An arginine sits in the middle of a largely helical patch on this DUF86 domain-containing protein from Geomonas, offering a binder both a positive charge and a long stem to lean against. The binder here is an antibody Fv. Every structure below is modelled, and every verdict on binding comes from a computer's assessment of the interface, with nothing measured.

The target: MTDDRKPRTLSEYLDDMQRSVNRLIEISGAGEAAFMANEDKQDAAIRHIQILGEVSGKLLKHYPAFVAENKSIPFRQISDMRNRLIHHYFGVSLDAVWKVLETDIPSLNVELGSLIVTSKNSIQKGRGVKI

The starting antibody: VH: QVQLQQSGAELVKPGASVKLSCKASGYSLSWTFFYWVKQRPGQGLEWIGEILLVDGNTNFNEKFKSKATLTVDKSSSTAYMQLSSLTSEDSAVYYCTRDLSLAYWGQGTLVTVSA VL: DIQMTQSPASLSVSVGETVTITCRASENIDDDLAWYQQKQGKSPQLLVYAADILYDGVPSRFSGSGSGTQYSLKINSLQSEDFGSYYCQHNYQIPWTFGGGTKLEIK

The two are predicted to dock like this:
Amino acid sequence: MTDDRKPRTLSEYLDDMQRSVNRLIEISGAGEAAFMANEDKQDAAIRHIQILGEVSGKLLKHYPAFVAENKSIPFRQISDMRNRLIHHYFGVSLDAVWKVLETDIPSLNVELGSLIVTSKNSIQKGRGVKI
Amino acid sequence: QVQLQQSGAELVKPGASVKLSCKASGYSLSWTFFYWVKQRPGQGLEWIGEILLVDGNTNFNEKFKSKATLTVDKSSSTAYMQLSSLTSEDSAVYYCTRDLSLAYWGQGTLVTVSA
Amino acid sequence: DIQMTQSPASLSVSVGETVTITCRASENIDDDLAWYQQKQGKSPQLLVYAADILYDGVPSRFSGSGSGTQYSLKINSLQSEDFGSYYCQHNYQIPWTFGGGTKLEIK
Repeated sequence: MTDDRKPRTLSEYLDDMQRSVNRLIEISGAGEAAFMANEDKQDAAIRHIQILGEVSGKLLKHYPAFVAENKSIPFRQISDMRNRLIHHYFGVSLDAVWKVLETDIPSLNVELGSLIVTSKNSIQKGRGVKI
Repeated sequence: QVQLQQSGAELVKPGASVKLSCKASGYSLSWTFFYWVKQRPGQGLEWIGEILLVDGNTNFNEKFKSKATLTVDKSSSTAYMQLSSLTSEDSAVYYCTRDLSLAYWGQGTLVTVSA
Repeated sequence: DIQMTQSPASLSVSVGETVTITCRASENIDDDLAWYQQKQGKSPQLLVYAADILYDGVPSRFSGSGSGTQYSLKINSLQSEDFGSYYCQHNYQIPWTFGGGTKLEIK
């Protein structure tokens, strides 16, 4: 209630998510074999998945109406993923990380791109969620 | 919308094993945890453990580690819990749940252990 | 293990009253706390997560608050469908644990 530090704007959070998604697509672009052979790519992928989860958690907390209106993106599951990585990092298999890169990230990229365009138009017209 | 459908009630004898199932339907990420919760009649809730759908990795409440075995069938999005060496203490309703804050709950499976 | 101490264990109240249920963690859980409602014969249902975020579809008469080790669920203007049991739970670290529950009854 008394926390007057304002979170980043909705548009800024969505842009943060898109940047991490773009990086994850780059990391996975050379295929599974390249990913499994490169510890720097593996570490970067885990870091960007954590960023997606952290931003999703902020959206759930600060923009719950927006989240409820945009169920095409599984913000709660993305936040779950980050929480488990922080608490159970040593138990995470690289095969599981690769599956996220291969299947979940491309789908998220499509949905997030559409959402960012809609949100920017609404914010510029004063109709979007603003803090 | 995610829905969790659990297997039907079980009436079993002490010393036996039982395998409960929990089938998820609806949209979800490959990185999805299933959780299991125990509730004895007239008592509170106990967290049993978790399993990650994509790779079958598990973590347990230590109290249940020797009692419960968790598995998952990734292709059908179905989680399983086997309870072994059943005693009357194992008579309970068992819930499966999904997501970190246990947002989605199955309808529960009653297990009755009776001589 | 982090222990969750929930109080009161039961309440006998009338429709229209305001109720506060409290939950104390034995150590800091950094707002990783959820509240559930369980009606007789039904599965628990999520009300509040992350200490103060209302789950989609939950009436606004429910609210969560707190931080650190002290958390509360408030129900304003209690309705007849609100009677049942309430549980807090942390998801800060394994094992996740629940409070002992609060039974909310008419009387």

Numbering runs sequentially along each chain, and antibody residues are marked heavy or light. That arginine, target Arg84, starts out paired with heavy Glu50 and packed against heavy Phe33. Each step modifies the working design, the best one so far.

## Step 1

Q: What do heavy Ser28 to Tyr and heavy Asn59 to Thr do?

A: Predicted affinity hardly moves, so neither is kept. In CDR-H1, the serine grazes target Gln77, while the tyrosine finds no lasting partner. In CDR-H2, the threonine trades a brush with target His88 for packing on Phe90. Heavy Thr32 also gains a hydrogen bond to target Gln77, without evident benefit.

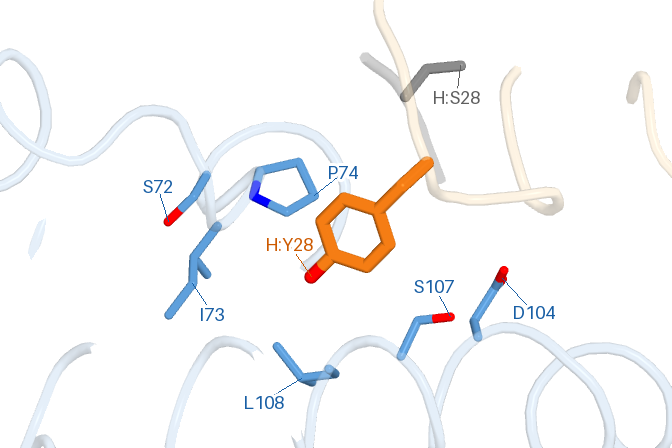
Heavy Ser28 to Tyr near target Pro74 and Asp104, with the old binder laid onto the new pose; old side chains are gray, new ones orange and target residues blue. These views use one predicted model apiece and draw its polar contacts as dashes; the discussion ignores those that don't recur across predictions.

## Step 2

Q: How about shrinking CDR-H3 with heavy Leu100 to Val and heavy Ala103 to Gly?

A: Binding is predicted to stay about level, and the working design stands. Valine covers the same target residues as leucine: Asp80, Asn83 and Arg84. Glycine, like alanine, only skims target Arg76.

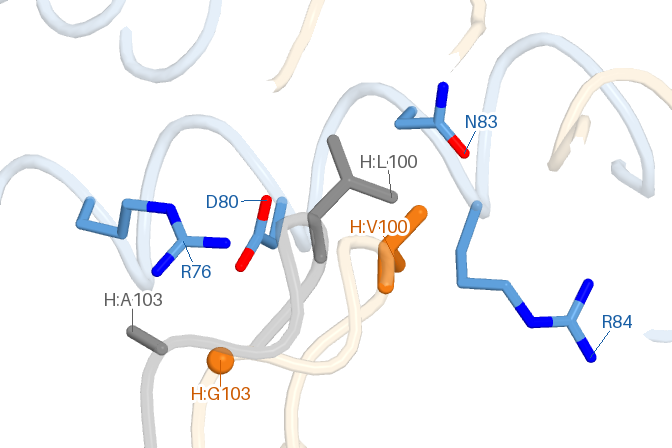
Heavy Leu100 to Val and Ala103 to Gly, with target Arg76, Asp80, Asn83 and Arg84.

## Step 3

Q: Do heavy Asn59 to Gln and light Asp32 to Ala matter?

A: The pair is expected to make little difference and is set aside. Faint touches disappear, from heavy 59 to target His88 and from light 32, in CDR-L1, to target Asn83. Neither original side chain seems to contribute much.

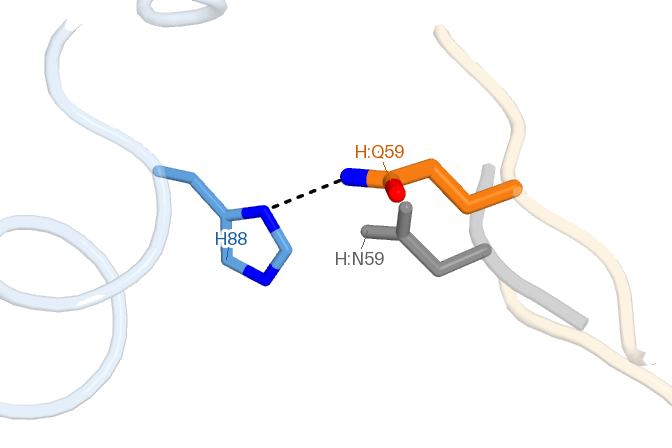
Heavy Asn59 to Gln beside target His88.

## Step 4

Q: What follows from heavy Trp31 to Ile with heavy Asp99 to Gly?

A: Predicted affinity is far lower, and both are dropped. The tryptophan, in CDR-H1, spreads across target Met81, Leu85, Val92, Ala96 and Val100, a greasy surface that isoleucine may be too small to cover. Glycine removes a negative charge near target Asp80, but could also loosen CDR-H3. The variant has no reliable pose to separate these effects.

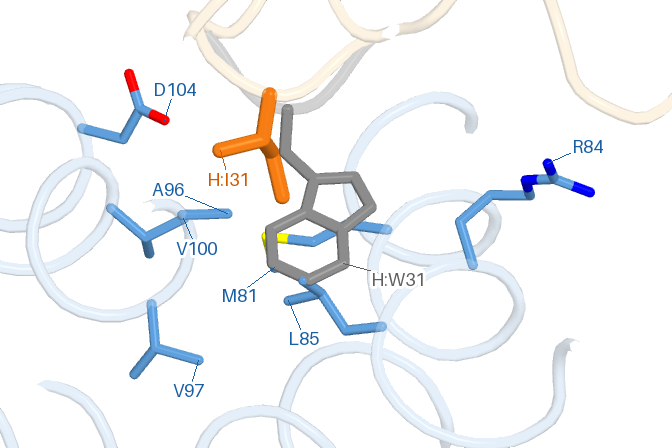
Heavy Trp31 to Ile among target Met81, Leu85, Ala96 and Val100.

## Step 5

Q: And light Asp32 to Phe with light Tyr55 to Glu?

A: This variant is predicted to bind more tightly and becomes the working design. Where aspartate hardly reached target Asn83, the phenyl ring rests on both Asn83 and His87. In CDR-L2, glutamate replaces tyrosine's packing on target Arg76 with a salt bridge. Added surface and charge pairing could each contribute. Meanwhile heavy Ser30 gains a hydrogen bond to target Thr103, and heavy Trp31 leaves target Val92.

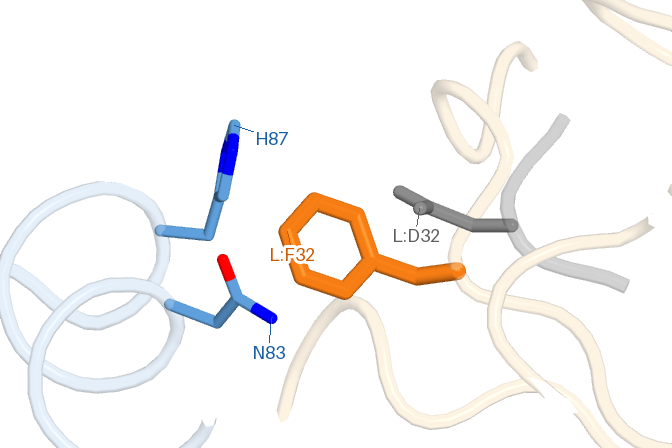
Light Asp32 to Phe with target Asn83 and His87.

## Step 6

Q: What comes of heavy Asn59 to Glu and heavy Leu100 to Asn?

A: Predicted affinity is much the same, so neither carries forward. Glutamate gives up a slight touch on target Arg84. The new asparagine keeps the backbone hydrogen bond to target Asp80, adds one to that residue's backbone, and shifts its packing from Asn83 to Arg84. The extra bond may merely repay the cost of taking a polar group out of water.

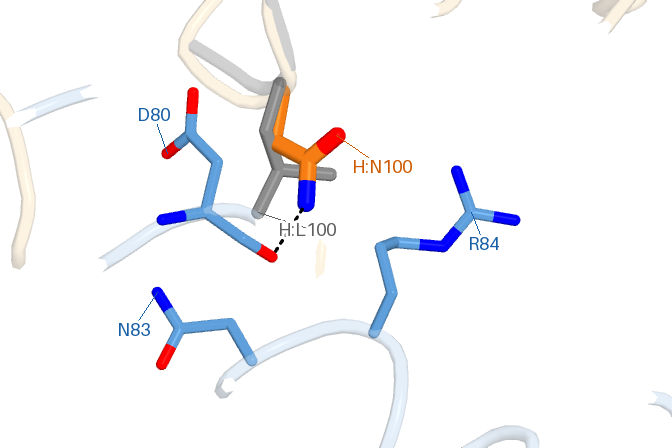
Heavy Leu100 to Asn with target Asp80, Asn83 and Arg84.

## Step 7

Q: Where do heavy Ala103 to Pro and light Tyr92 to Asn lead?

A: Together they are expected to hurt and are discarded. Proline packs more fully on target Arg76, and heavy Asp99 no longer sits near target Asp80. In CDR-L3, however, tyrosine's packing on target His87 dwindles to a graze, and its backbone hydrogen bond to His88 goes. That loss may outweigh the gains, though proline could also strain its loop.

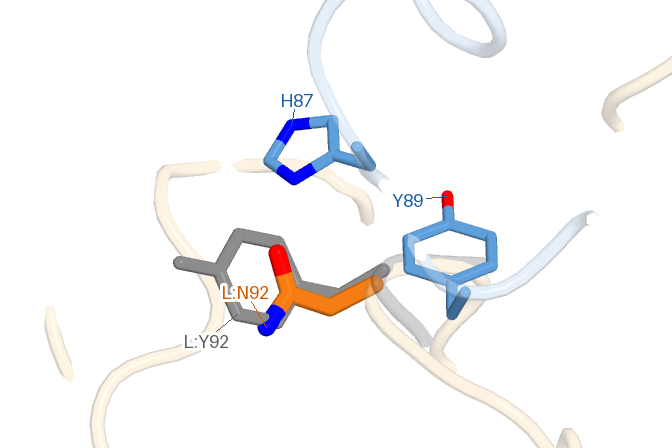
Light Tyr92 to Asn near target His87 and Tyr89.

## Step 8

Q: How does the design fare with heavy Phe33 to Gln and heavy Glu50 to Gln?

A: It is predicted to bind more weakly, so the originals stay. Heavy Gln33 still packs on target Arg84 and adds a hydrogen bond, but heavy Gln50 loses the salt bridge and lies against target Phe90. Heavy Trp31 and Asp99 pick up some packing. A neutral amide is plausibly a poorer partner for arginine than a carboxylate, although losing the ring may matter too.

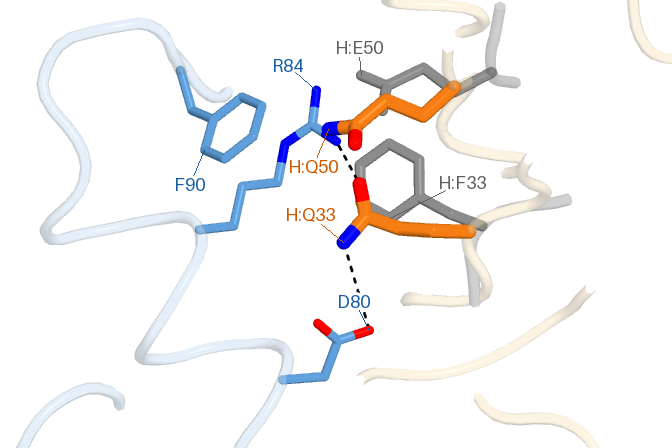
Heavy Phe33 to Gln and Glu50 to Gln, with target Asp80, Arg84 and Phe90.

## Step 9

Q: What is the effect of heavy Val54 to Lys plus light Asp30 to Pro?

A: Predicted affinity drops sharply, and both are rejected. The valine, in CDR-H2, nestles against target Ala96 and Lys99, so lysine would bring two positive charges together. Light Asp30 has no stable target contact, but proline might distort CDR-L1. With no trustworthy pose, either explanation remains possible.

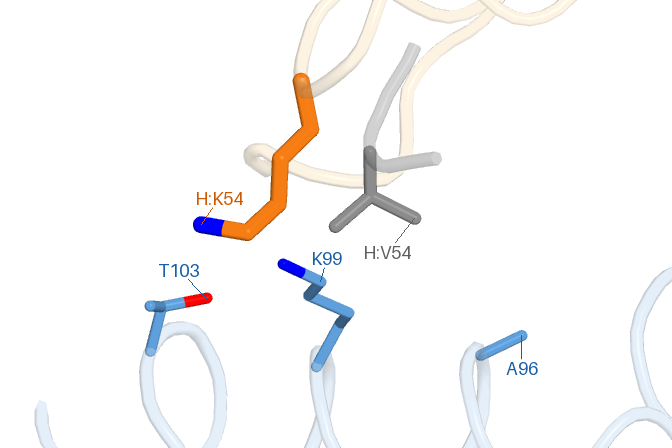
Heavy Val54 to Lys near target Ala96, Lys99 and Thr103.

## Step 10

Q: What about heavy Ser30 to Tyr and heavy Thr32 to Lys?

A: These are expected to hurt badly and go no further. The serine hydrogen-bonds to target Thr103 and Asp104, and the threonine to target Gln77. No convincing complex emerges, perhaps because much longer side chains cannot fit where these small hydroxyl-bearing residues sit.

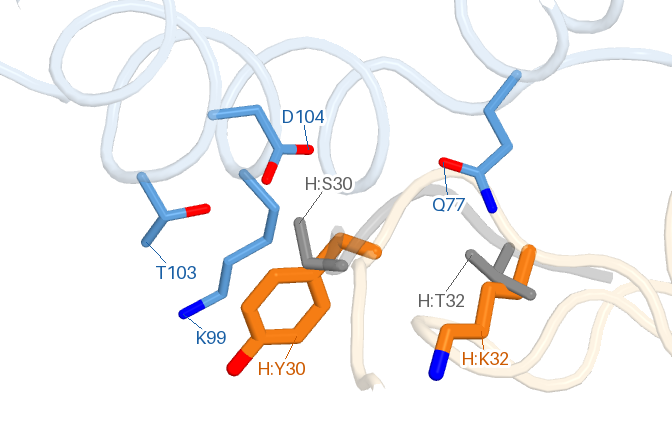
Heavy Ser30 to Tyr and Thr32 to Lys, with target Gln77, Lys99, Thr103 and Asp104.

## Step 11

Q: What happens with heavy Thr32 to Val and heavy Leu100 to Val?

A: Predicted binding is essentially unchanged, as is the working design. Heavy Val32 packs on target Gln77 in place of the hydrogen bond, suggesting that size counts for more here than the hydroxyl. Heavy Val100 holds on to target Asp80 and exchanges Asn83 for Arg84, while heavy Leu29 reaches target Ile78.

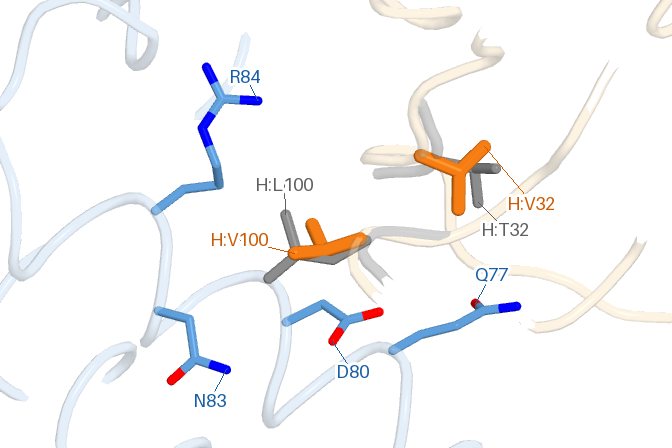
Heavy Leu100 to Val and Thr32 to Val, with target Gln77, Asp80, Asn83 and Arg84.

## Step 12

Q: How do heavy Trp31 to Lys and light Tyr92 to Leu turn out?

A: The variant is predicted to bind far more weakly and is abandoned. No dependable pose is found. Lysine would put a charge where tryptophan covers target Met81, Ala96 and Val100, and leucine removes the ring lying on target His87. Both are plausible costs.

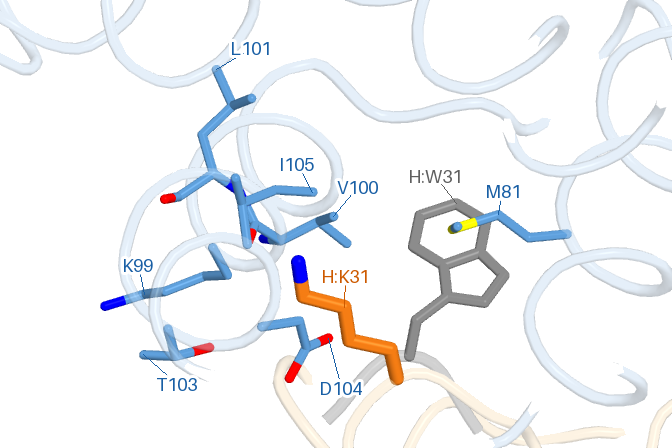
Heavy Trp31 to Lys near target Met81, Val100 and Asp104, with the variant laid onto the earlier design's pose.

## Step 13

Q: What if heavy Trp31 to Asn accompanies heavy Glu50 to Gln?

A: Predicted affinity is much lower, the pose is uncertain, and neither is retained. Small, polar asparagine seems ill suited to the hydrophobic surface around target Met81, and glutamine cannot form the salt bridge to target Arg84. All three tryptophan replacements accompany large predicted losses, though none is tested alone.

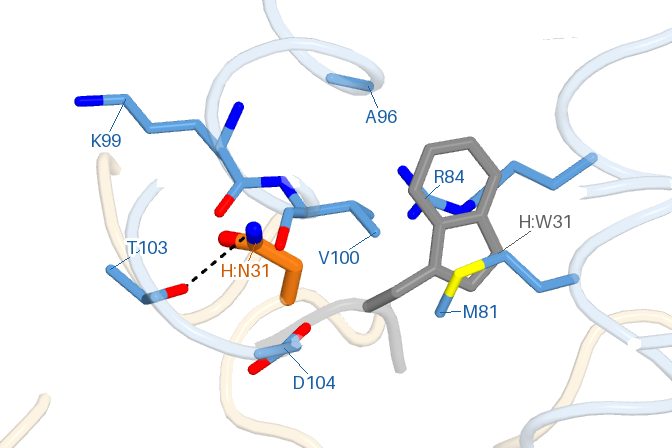
Heavy Trp31 to Asn among target Met81, Arg84, Ala96 and Val100.

## Step 14

Q: What do heavy Leu29 to Arg and heavy Thr32 to Phe bring?

A: A steep fall in predicted affinity rules them out. The leucine tucks against target Pro74, Gln77 and Asp104, where arginine may be too long despite the nearby acid. Phenylalanine could crowd target Gln77, consistent with heavy 32 preferring something small. The model offers no firm pose to check this.

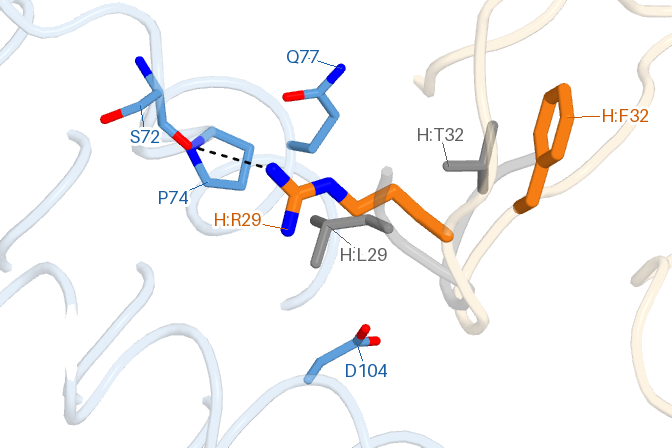
Heavy Leu29 to Arg and Thr32 to Phe, with target Pro74, Gln77 and Asp104.

## Step 15

Q: How do light Phe32 to Leu and light Ile53 to Arg compare?

A: Predicted affinity is lower, so the working design remains. Leucine keeps the contact with target His87 but loses Asn83. In CDR-L2, isoleucine packs on target Lys61, whereas arginine only brushes target Gly57. The neighboring salt bridge from light Asp52 to target Lys61 also vanishes, possibly disrupted by the new positive charge.

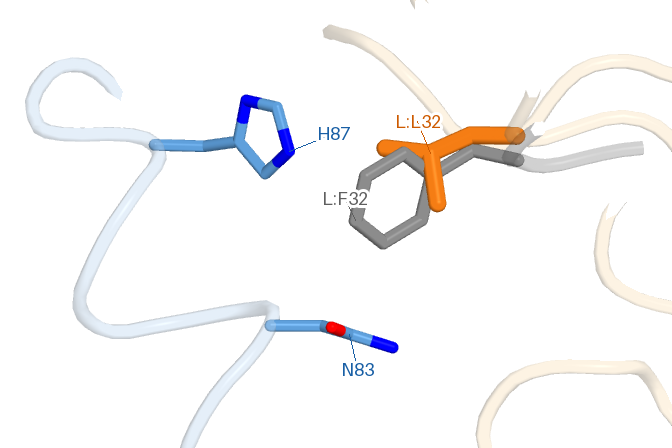
Light Phe32 to Leu with target Asn83 and His87.

## Step 16

Q: What results from heavy Leu100 to Phe and light Gln93 to Asp?

A: The pair is expected to help greatly, and both are kept. The ring spans target Asp80, Asn83 and Arg84, while the backbone hydrogen bond to Asp80 survives. Light Asp93 loses glutamine's faint touch on target His88. Elsewhere, heavy Leu29 gains target Ile78 and light Phe32 gains target Ile86. Since valine and asparagine also reach Arg84 without benefit, the ring's broad face may be what counts, but the aspartate's share is unknown.

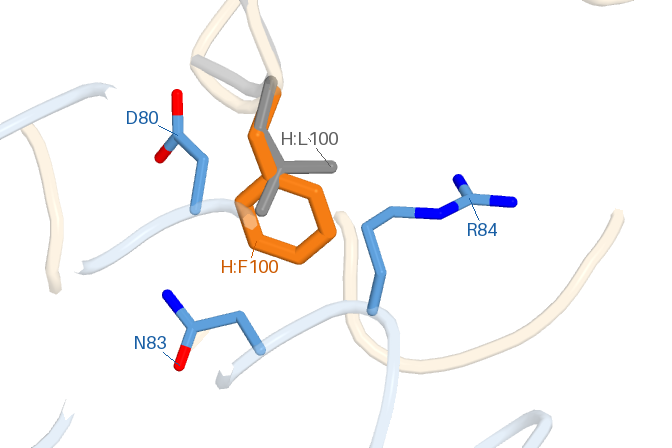
Heavy Leu100 to Phe with target Asp80, Asn83 and Arg84.

## What this target wants

The best design overall carries heavy Leu100 to Phe, light Asp32 to Phe, light Tyr55 to Glu and light Gln93 to Asp. It has a confidently modelled interface and is predicted to bind far more tightly than the start.

Its sequence: VH: QVQLQQSGAELVKPGASVKLSCKASGYSLSWTFFYWVKQRPGQGLEWIGEILLVDGNTNFNEKFKSKATLTVDKSSSTAYMQLSSLTSEDSAVYYCTRDFSLAYWGQGTLVTVSA VL: DIQMTQSPASLSVSVGETVTITCRASENIDDFLAWYQQKQGKSPQLLVYAADILEDGVPSRFSGSGSGTQYSLKINSLQSEDFGSYYCQHNYDIPWTFGGGTKLEIK

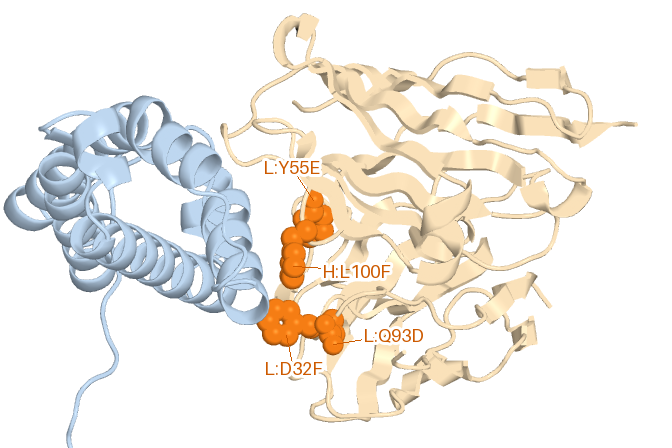
The final complex, with the target pale blue, the binder pale orange and side chains that differ from the start as orange spheres.

Because replacements come in pairs, each position's role is inferred. The predictions favor aromatic rings at the core: heavy Trp31 on target Met81, Leu85, Val97 and Val100; heavy Phe33 and Phe100 against target Arg84; light Phe32 on target Asn83 and Ile86; and light Tyr92 on target His87.

They also favor acids opposite the target's positive charges, with heavy Glu50 facing Arg84, and light Glu55, Asp52 and Asp56 facing Arg76, Lys61 and Lys71 respectively. Heavy 29, heavy 54 and light 53 appear to suit aliphatic side chains, heavy 30 a small hydrogen-bonding one, and heavy 32 something the size of threonine or valine.

The things to avoid, by these predictions, are bulk at heavy 30 and 32, smaller or charged substitutes for heavy Trp31, a neutral residue at heavy 50, and new positive charges beside target Lys61 or Lys99.